# Minibinder variants against a bacterial acylphosphatase

The target was a bacterial acylphosphatase, a small enzyme that hydrolyzes acyl phosphates. The site consisted mainly of a glycine-rich loop and a second loop carrying a phenylalanine, bordered by helix and strand residues.

Target sequence: MCTDFVRFRVIVTGLVQGVGFRYFVQERAVSLGVTGWVRNLRDGRVEAEIEGDSDLVNMLIDAMREGPTFSHVESVQAFPLSGGRHHSDFRIAPNGQ

Starting 90-residue minibinder: MSFSRFSPEERRRAEAARREAEELAREYGGGPVGEHHVALIILAAIAENFEDFKRLYAKHFGEPPENDRAAEHAFEKARRMLEERARRRR

Folding the sequences together gives this model.
């Protein structure tokens, strides 16, 4: 029952832009109650910041490893972040560098 | 979903492909993921080749695919799905 609150910066590498990946992440995150954001990077990767209950965040990371039908995910790297809750929803953010 | 920027013939072909595309993308329901998948399948169904797919993509979404390799992968996969379904219905 009791799990820790966690935050991660996530980088997804592969054929992951223009295939509905950000929508996929957002829908899964909302369903799980995970908050944060997701965005495309100019180099073709997808970046996210995700936070919430440890078990639910791990389920979202697992979903990112699979991705939607037309994607091909090569890797998902998750980097721990410190601190408490920063976000109240899960949004698609403007593209990054 | 609207194909307002398509020619009348492109629009007719897109509408003819809609039901099958919706069936193939049913796993994702009617939300943004599902709508995006339906759109990709429809574009793959009516495009002559990958260059035509990219043209139709830009026409429909207002911008070219962000990543050509990802777009080509999606095009080829959608075409395989459509071809497999056609074989099973014969």
């Amino acid at each position: 029952m009791c799990t820790d609150f966690v935050r991660f910066r996530v980088i997804v590498t592969g054929l992951v832009q223009g295939v509905g990946f950000r929508y996929f992440v957002q829908e899964r995150a909302v369903s799980l109650g995970v908050t944060g954001w997701v965005r495309n990077l100019r180099d073709g990767r997808v970046e996210a910041e995700i936070e919430g209950d440890s078990d639910l965040v791990n389920m979202l990371i697992d979903a990112m490893r699979e991705g939607p039908t037309f994607s091909h995910v090569e890797s998902v790297q998750a980097f721990p972040l410190s601190g408490g809750r920063h976000h109240s929803d899960f949004r698609i953010a403007p593209n990054g560098q | 979903m609207s194909f307002s920027r398509f020619s009348p013939e492109e629009r007719r072909r897109a509408e003819a492909a809609r039901r099958e595309a919706e069936e193939l993308a049913r796993e994702y329901g009617g939300g943004p993921v599902g709508e995006h998948h339906v759109a990709l399948i429809i574009l793959a169904a009516i495009a002559e080749n990958f260059e035509d797919f990219k043209r139709l993509y830009a026409k429909h979404f207002g911008e070219p695919p962000e990543n050509d390799r990802a777009a080509e992968h999606a095009f080829e996969k959608a075409r395989r799905m459509l071809e497999e379904r056609a074989r099973r219905r014969r």

All structures and outcomes were computed rather than measured, so every effect on binding should be read as a prediction.

In the starting model, binder helices 2 and 4 surrounded target Phe70. Helix 2 also met target Val19, Gly20 and Tyr23, while helix 4 reached target Leu15 and His72. All mutations were in the binder, and each variant was built on and compared with the running best.

## 1. p.Ala74Met

The p.Ala74Met variant ranked far lower than the starting design. Binder Ala74, in helix 4, had rested against target Phe70, and with methionine no reliable complex was modeled. The longer side chain probably lacked room.

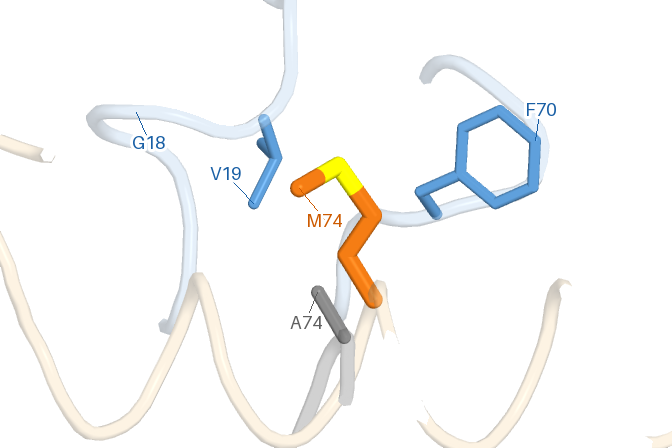
The p.Ala74Met site, with the old side chain gray, the new one orange, and target Gly18, Val19 and Phe70 blue. These views use one predicted model apiece and draw its polar contacts as dashes; a bond that most other predictions lack is treated as absent in the text.

## 2. p.Val33Arg

With p.Val33Arg, the design was far less likely to bind, by the model. The loop valine had touched target Tyr23, Phe24 and Glu27, its backbone hydrogen-bonding to Glu27. The variant could not be placed reliably, perhaps because a long, charged side chain suited this partly aromatic patch poorly.

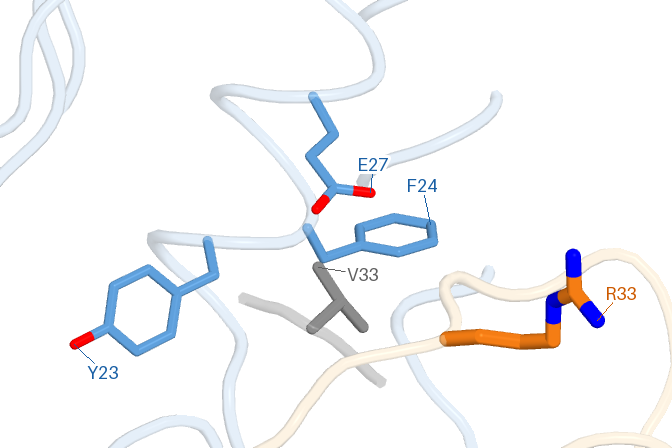
The p.Val33Arg variant laid onto the earlier pose, with target Tyr23, Phe24 and Glu27.

## 3. p.Leu40Phe

The mutation p.Leu40Phe ranked far worse. In helix 2, binder Leu40 had sat against target Val19 and Phe70. Phenylalanine was also hydrophobic but gave no convincing binding mode, suggesting that its rigid ring did not fit.

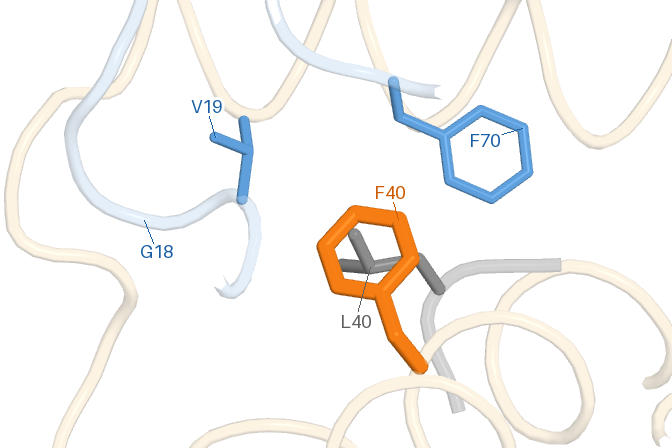
Close-up of p.Leu40Phe with target Gly18, Val19 and Phe70.

## 4. p.Tyr28Ile

For p.Tyr28Ile, predicted affinity was lower. The loop tyrosine had contacted target Phe24, Pro68 and Thr69 and hydrogen-bonded to Thr69. Isoleucine touched target Thr69 and Phe70 without those bonds, and binder Leu40 lost its contact with Phe70. Both the missing bonds and the shifted packing may have contributed.

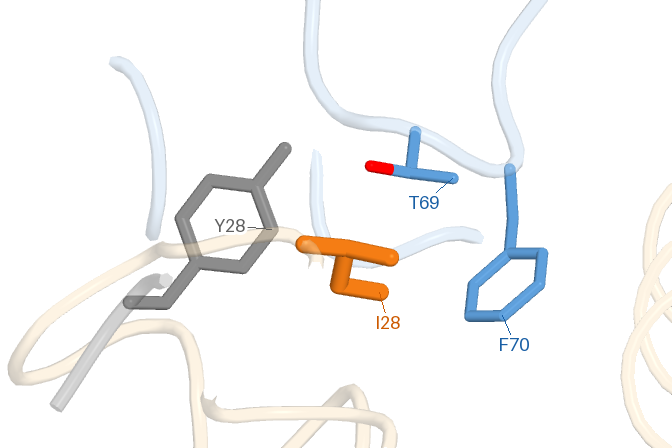
The p.Tyr28Ile site with target Thr69 and Phe70, the old binder laid onto the new pose.

## 5. p.Gly31Asn

The p.Gly31Asn variant ranked much lower. The loop glycine had only grazed target Glu27, so contacts did not explain why the modeled complex became unreliable. The loop may have needed a backbone shape that glycine adopts easily.

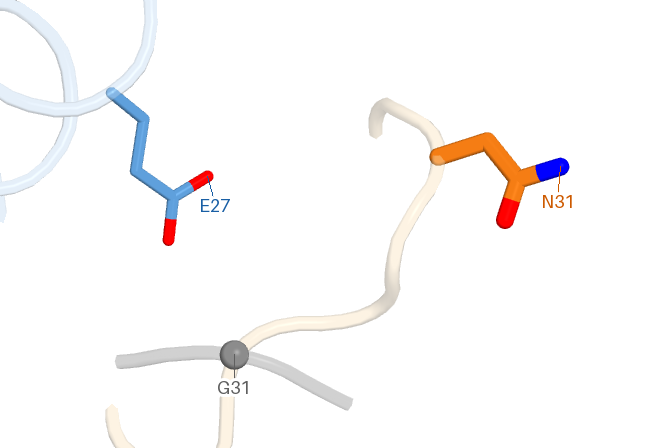
The p.Gly31Asn variant laid onto the earlier pose, with target Glu27.

## 6. p.Pro32Asn/p.Val33Leu/p.Ala78Tyr

Together, p.Pro32Asn/p.Val33Leu/p.Ala78Tyr ranked far worse. Both loop residues had leaned on target Tyr23, and binder Ala78, in helix 4, on target Phe70. No dependable pose emerged. A looser loop or a crowding tyrosine could have been responsible, but neither was isolated.

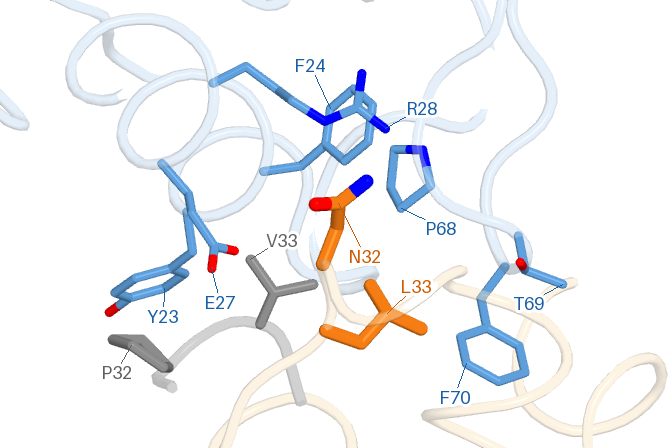
Close-up of p.Pro32Asn/p.Val33Leu with target residues including Tyr23, Phe24, Glu27 and Phe70.

## 7. p.His36Phe

The p.His36Phe variant ranked higher and became the running best. In helix 2, phenylalanine kept histidine's contacts with target Val19, Gly20 and Tyr23 and added Gly18. Binder Tyr57 also gained a hydrogen bond to the target Gly18 backbone, although some packing on target Phe24 and Pro68 was lost. Glycines leave the backbone exposed, and the larger nonpolar ring plausibly covered it better.

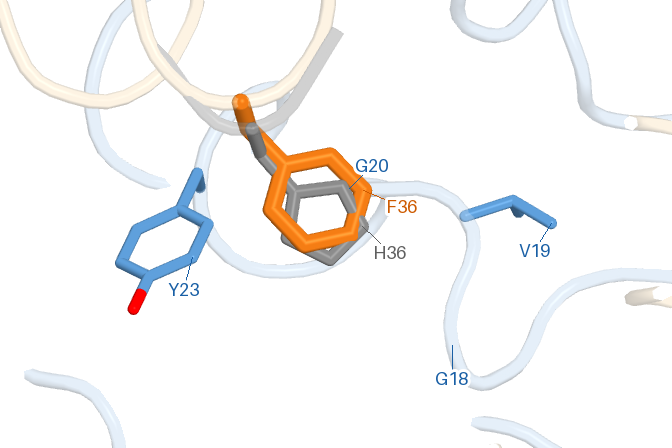
Close-up of p.His36Phe with target Gly18, Val19, Gly20 and Tyr23.

## 8. p.Leu40Ala

With p.Leu40Ala, predicted affinity was far lower. Alanine still touched target Phe70, as leucine had, but binder Tyr57 lost its hydrogen bond. Taken with variant 3, this suggested a space that leucine filled well and that alanine left partly empty.

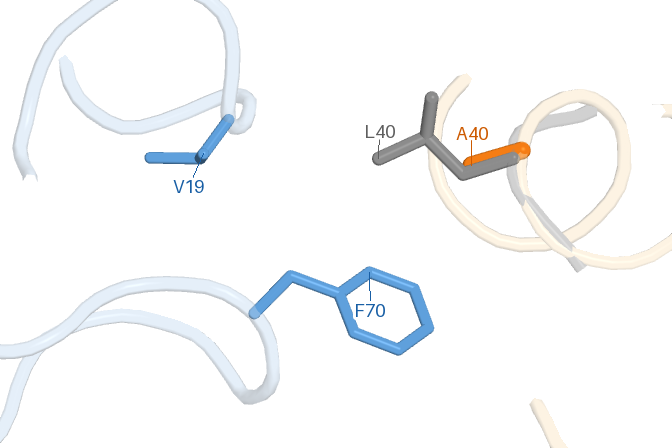
Close-up of p.Leu40Ala with target Val19 and Phe70.

## 9. p.Ala78Ile

The mutation p.Ala78Ile ranked much worse. Contact with target Phe70 persisted, but binder Tyr28 changed its hydrogen bonding to target Thr69, binder His37 reached target Gly20, and binder Pro32 left target Tyr23. The branched side chain may have pushed the interface into a poorer arrangement.

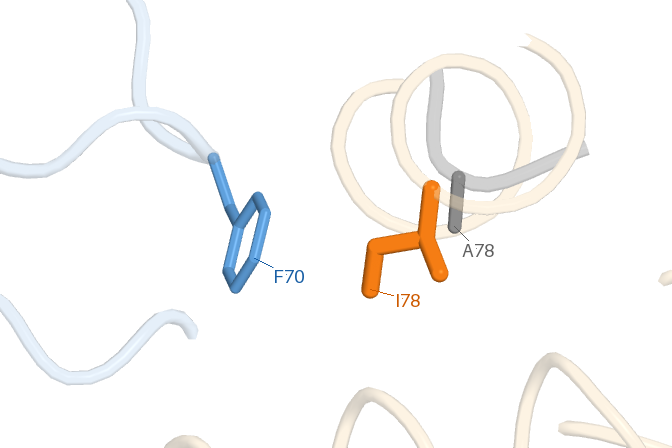
Close-up of p.Ala78Ile with target Phe70.

## 10. p.Tyr57Leu

By the model, p.Tyr57Leu was less likely to bind. The helix 3 tyrosine had hydrogen-bonded to the target Gly18 backbone, whereas leucine made no consistent contact, presumably lacking both the reach and the hydroxyl.

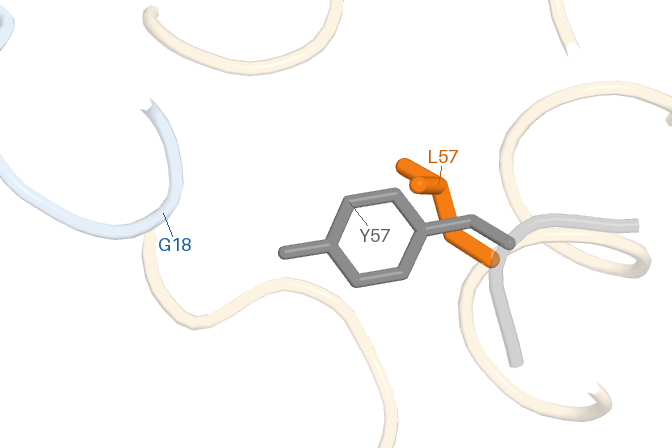
Close-up of p.Tyr57Leu with target Gly18.

## 11. p.His73Thr

The p.His73Thr variant ranked far lower. From helix 4, histidine had spanned target Leu15 and His72, but threonine reached only Leu15. The binder Tyr57 hydrogen bond also disappeared, so the histidine ring may have helped seat the wider interface.

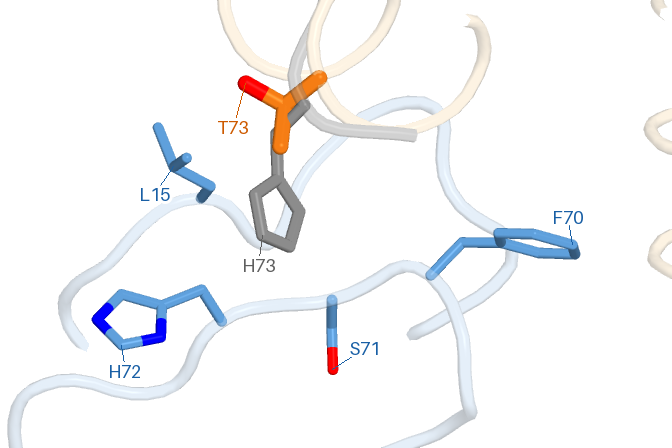
Close-up of p.His73Thr with target Leu15, Phe70, Ser71 and His72.

## 12. p.Val33Ser/p.Glu66Ile/p.Arg69Asp

The combination p.Val33Ser/p.Glu66Ile/p.Arg69Asp ranked worse. Serine kept valine's packing and added a backbone hydrogen bond to target Glu27. Replacing the loop glutamate removed a salt bridge to target Arg22 and hydrogen bonds to target Gly18 and Asn40. In helix 4, aspartate only brushed target Leu15, where arginine had packed. The lost polar contacts were a plausible cause, though not tested alone.

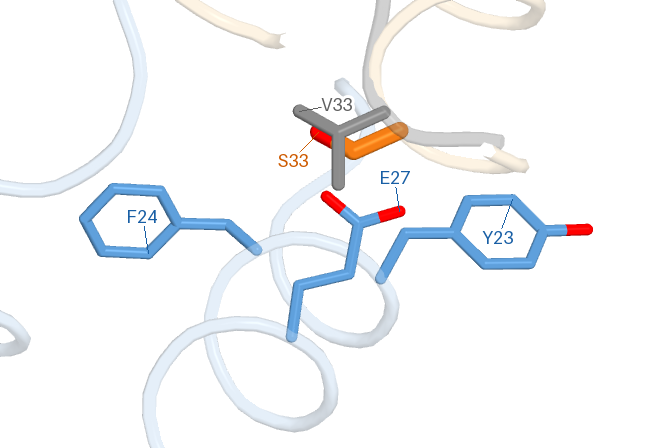
Close-up of p.Val33Ser with target Tyr23, Phe24 and Glu27.

## 13. p.His37Asp

For p.His37Asp, predicted affinity was higher, and the mutation was carried forward. This helix 2 position stayed against target Phe70 and gained a hydrogen bond to target Thr69, while binder Tyr28 lost its bonds to that residue. A short carboxylate is a good partner for a threonine hydroxyl, which may have favored the exchange.

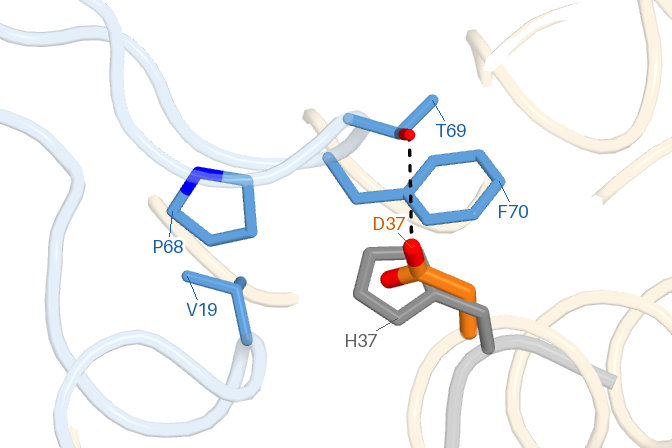
Close-up of p.His37Asp with target Val19, Pro68, Thr69 and Phe70.

## 14. p.Ala74Leu

The p.Ala74Leu variant ranked far worse. Alanine had sat against target Phe70, and leucine, like methionine earlier, left the binder without a credible placement. Both results pointed to a tight space.

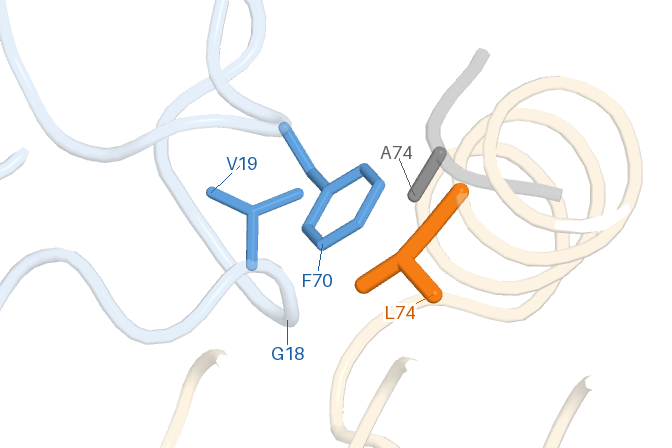
Close-up of p.Ala74Leu with target Gly18, Val19 and Phe70.

## 15. p.Met81Glu

With p.Met81Glu, the design was much less likely to bind, by the model. The helix 4 methionine had lain against target Phe70, but glutamate made no lasting contact. A charged group was probably a poor substitute for nonpolar cover on that ring.

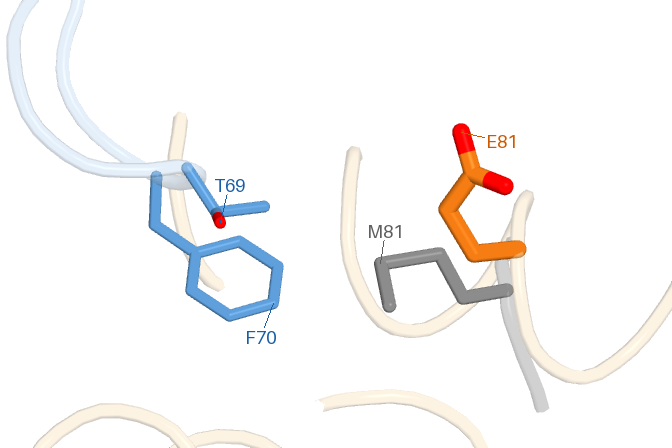
Close-up of p.Met81Glu with target Thr69 and Phe70.

## 16. p.Pro32Glu/p.Val33Met/p.Asn67Asp

The loop mutations p.Pro32Glu/p.Val33Met/p.Asn67Asp ranked better, and all three entered the running best. By this stage, binder Pro32 and Val33 had no stable target contacts. Methionine reached target Thr69, while glutamate only skimmed target Arg28 and binder position 67 remained peripheral. Binder Asp37 lost its hydrogen bond to target Thr69. The new packing or the added negative charge may have helped, but their effects were not separated.

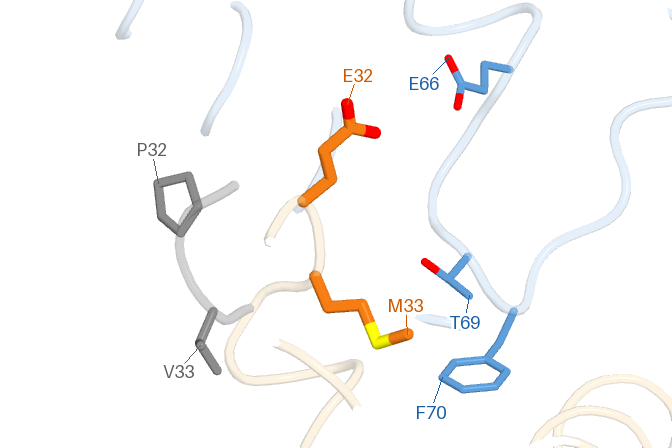
The p.Pro32Glu/p.Val33Met sites with target Glu66, Thr69 and Phe70, the old binder laid onto the new pose.

## 17. p.Glu32Lys/p.Met33His/p.Ala78Ser

The p.Glu32Lys/p.Met33His/p.Ala78Ser variant ranked lower. Histidine lost methionine's contact with target Thr69, and lysine brought positive charge near target Arg28. Serine still met target Phe70, though with a more polar side chain. Any of these could have outweighed the return of the binder Asp37 hydrogen bond.

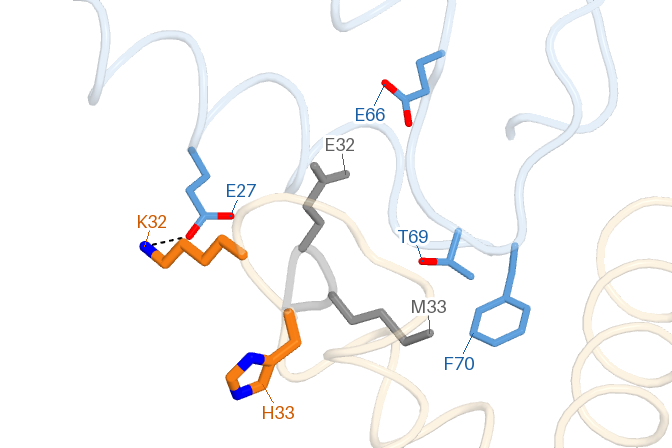
Close-up of p.Glu32Lys/p.Met33His with target Glu27, Glu66, Thr69 and Phe70.

## 18. p.Phe36Leu

With p.Phe36Leu, predicted affinity was lower. Phenylalanine had covered target Gly18, Val19, Gly20 and Tyr23, while leucine touched only Gly20. The ring's broad face apparently mattered beyond hydrophobicity alone.

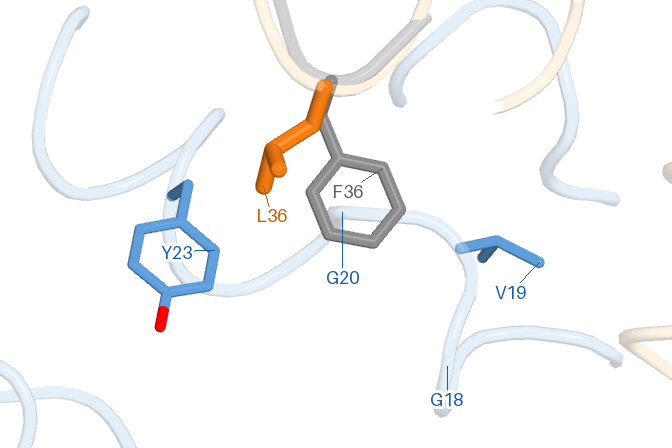
Close-up of p.Phe36Leu with target Gly18, Val19, Gly20 and Tyr23.

## 19. p.Glu66Arg/p.His73Tyr/p.Lys77Met

The combination p.Glu66Arg/p.His73Tyr/p.Lys77Met ranked far worse. Glutamate had paired with target Arg22, histidine had met target Leu15 and His72, and the helix 4 lysine had touched target Phe70 and hydrogen-bonded to the Thr69 backbone. No trustworthy complex resulted. Repulsion between the arginines was one possible cause among several.

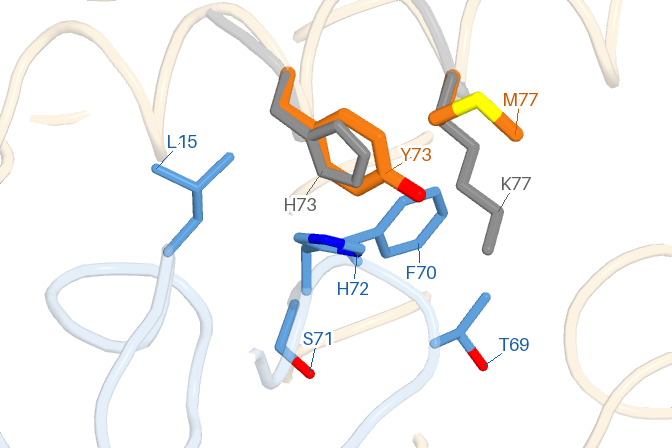
The p.His73Tyr/p.Lys77Met sites laid onto the earlier pose, with target Leu15, Thr69, Phe70, Ser71 and His72.

## The resulting design

Variant 16 was the overall best. It carried p.Pro32Glu/p.Val33Met/p.His36Phe/p.His37Asp/p.Asn67Asp, ranked far higher than the start, and had a confidently predicted interface.

Final sequence: MSFSRFSPEERRRAEAARREAEELAREYGGGEMGEFDVALIILAAIAENFEDFKRLYAKHFGEPPEDDRAAEHAFEKARRMLEERARRRR

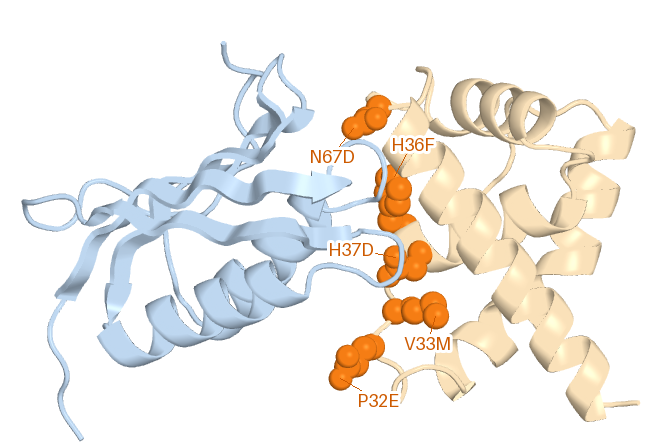
The final complex, with the target pale blue, the binder pale orange, and side chains that differ from the start as orange spheres.

## What the target wanted from a binder

The predictions favored a snug, largely nonpolar pocket around target Phe70. On the binder, this meant small alanines at 74 and 78, a medium-sized leucine at 40 and a flexible methionine at 81, with Asp37, Ile41 and Lys77 completing the lining. Aspartate was preferred to histidine at 37, although its hydrogen bond did not persist.

At the target's glycine-rich loop, the models favored an aromatic face at binder position 36 and a long hydrogen-bond donor at 57. Binder His73 bridged target Leu15 and His72, and binder Tyr28 packed against target Thr69. Support for an acidic binder residue at 66, facing target Arg22, and for methionine at 33 came only from combined mutations.

The changes to avoid in the binder, by these predictions, were added bulk at 74 or 78, a ring or a very short side chain at 40, negative charge at 81, replacement of Gly31, and loss of the rings at 28, 36, 57 or 73.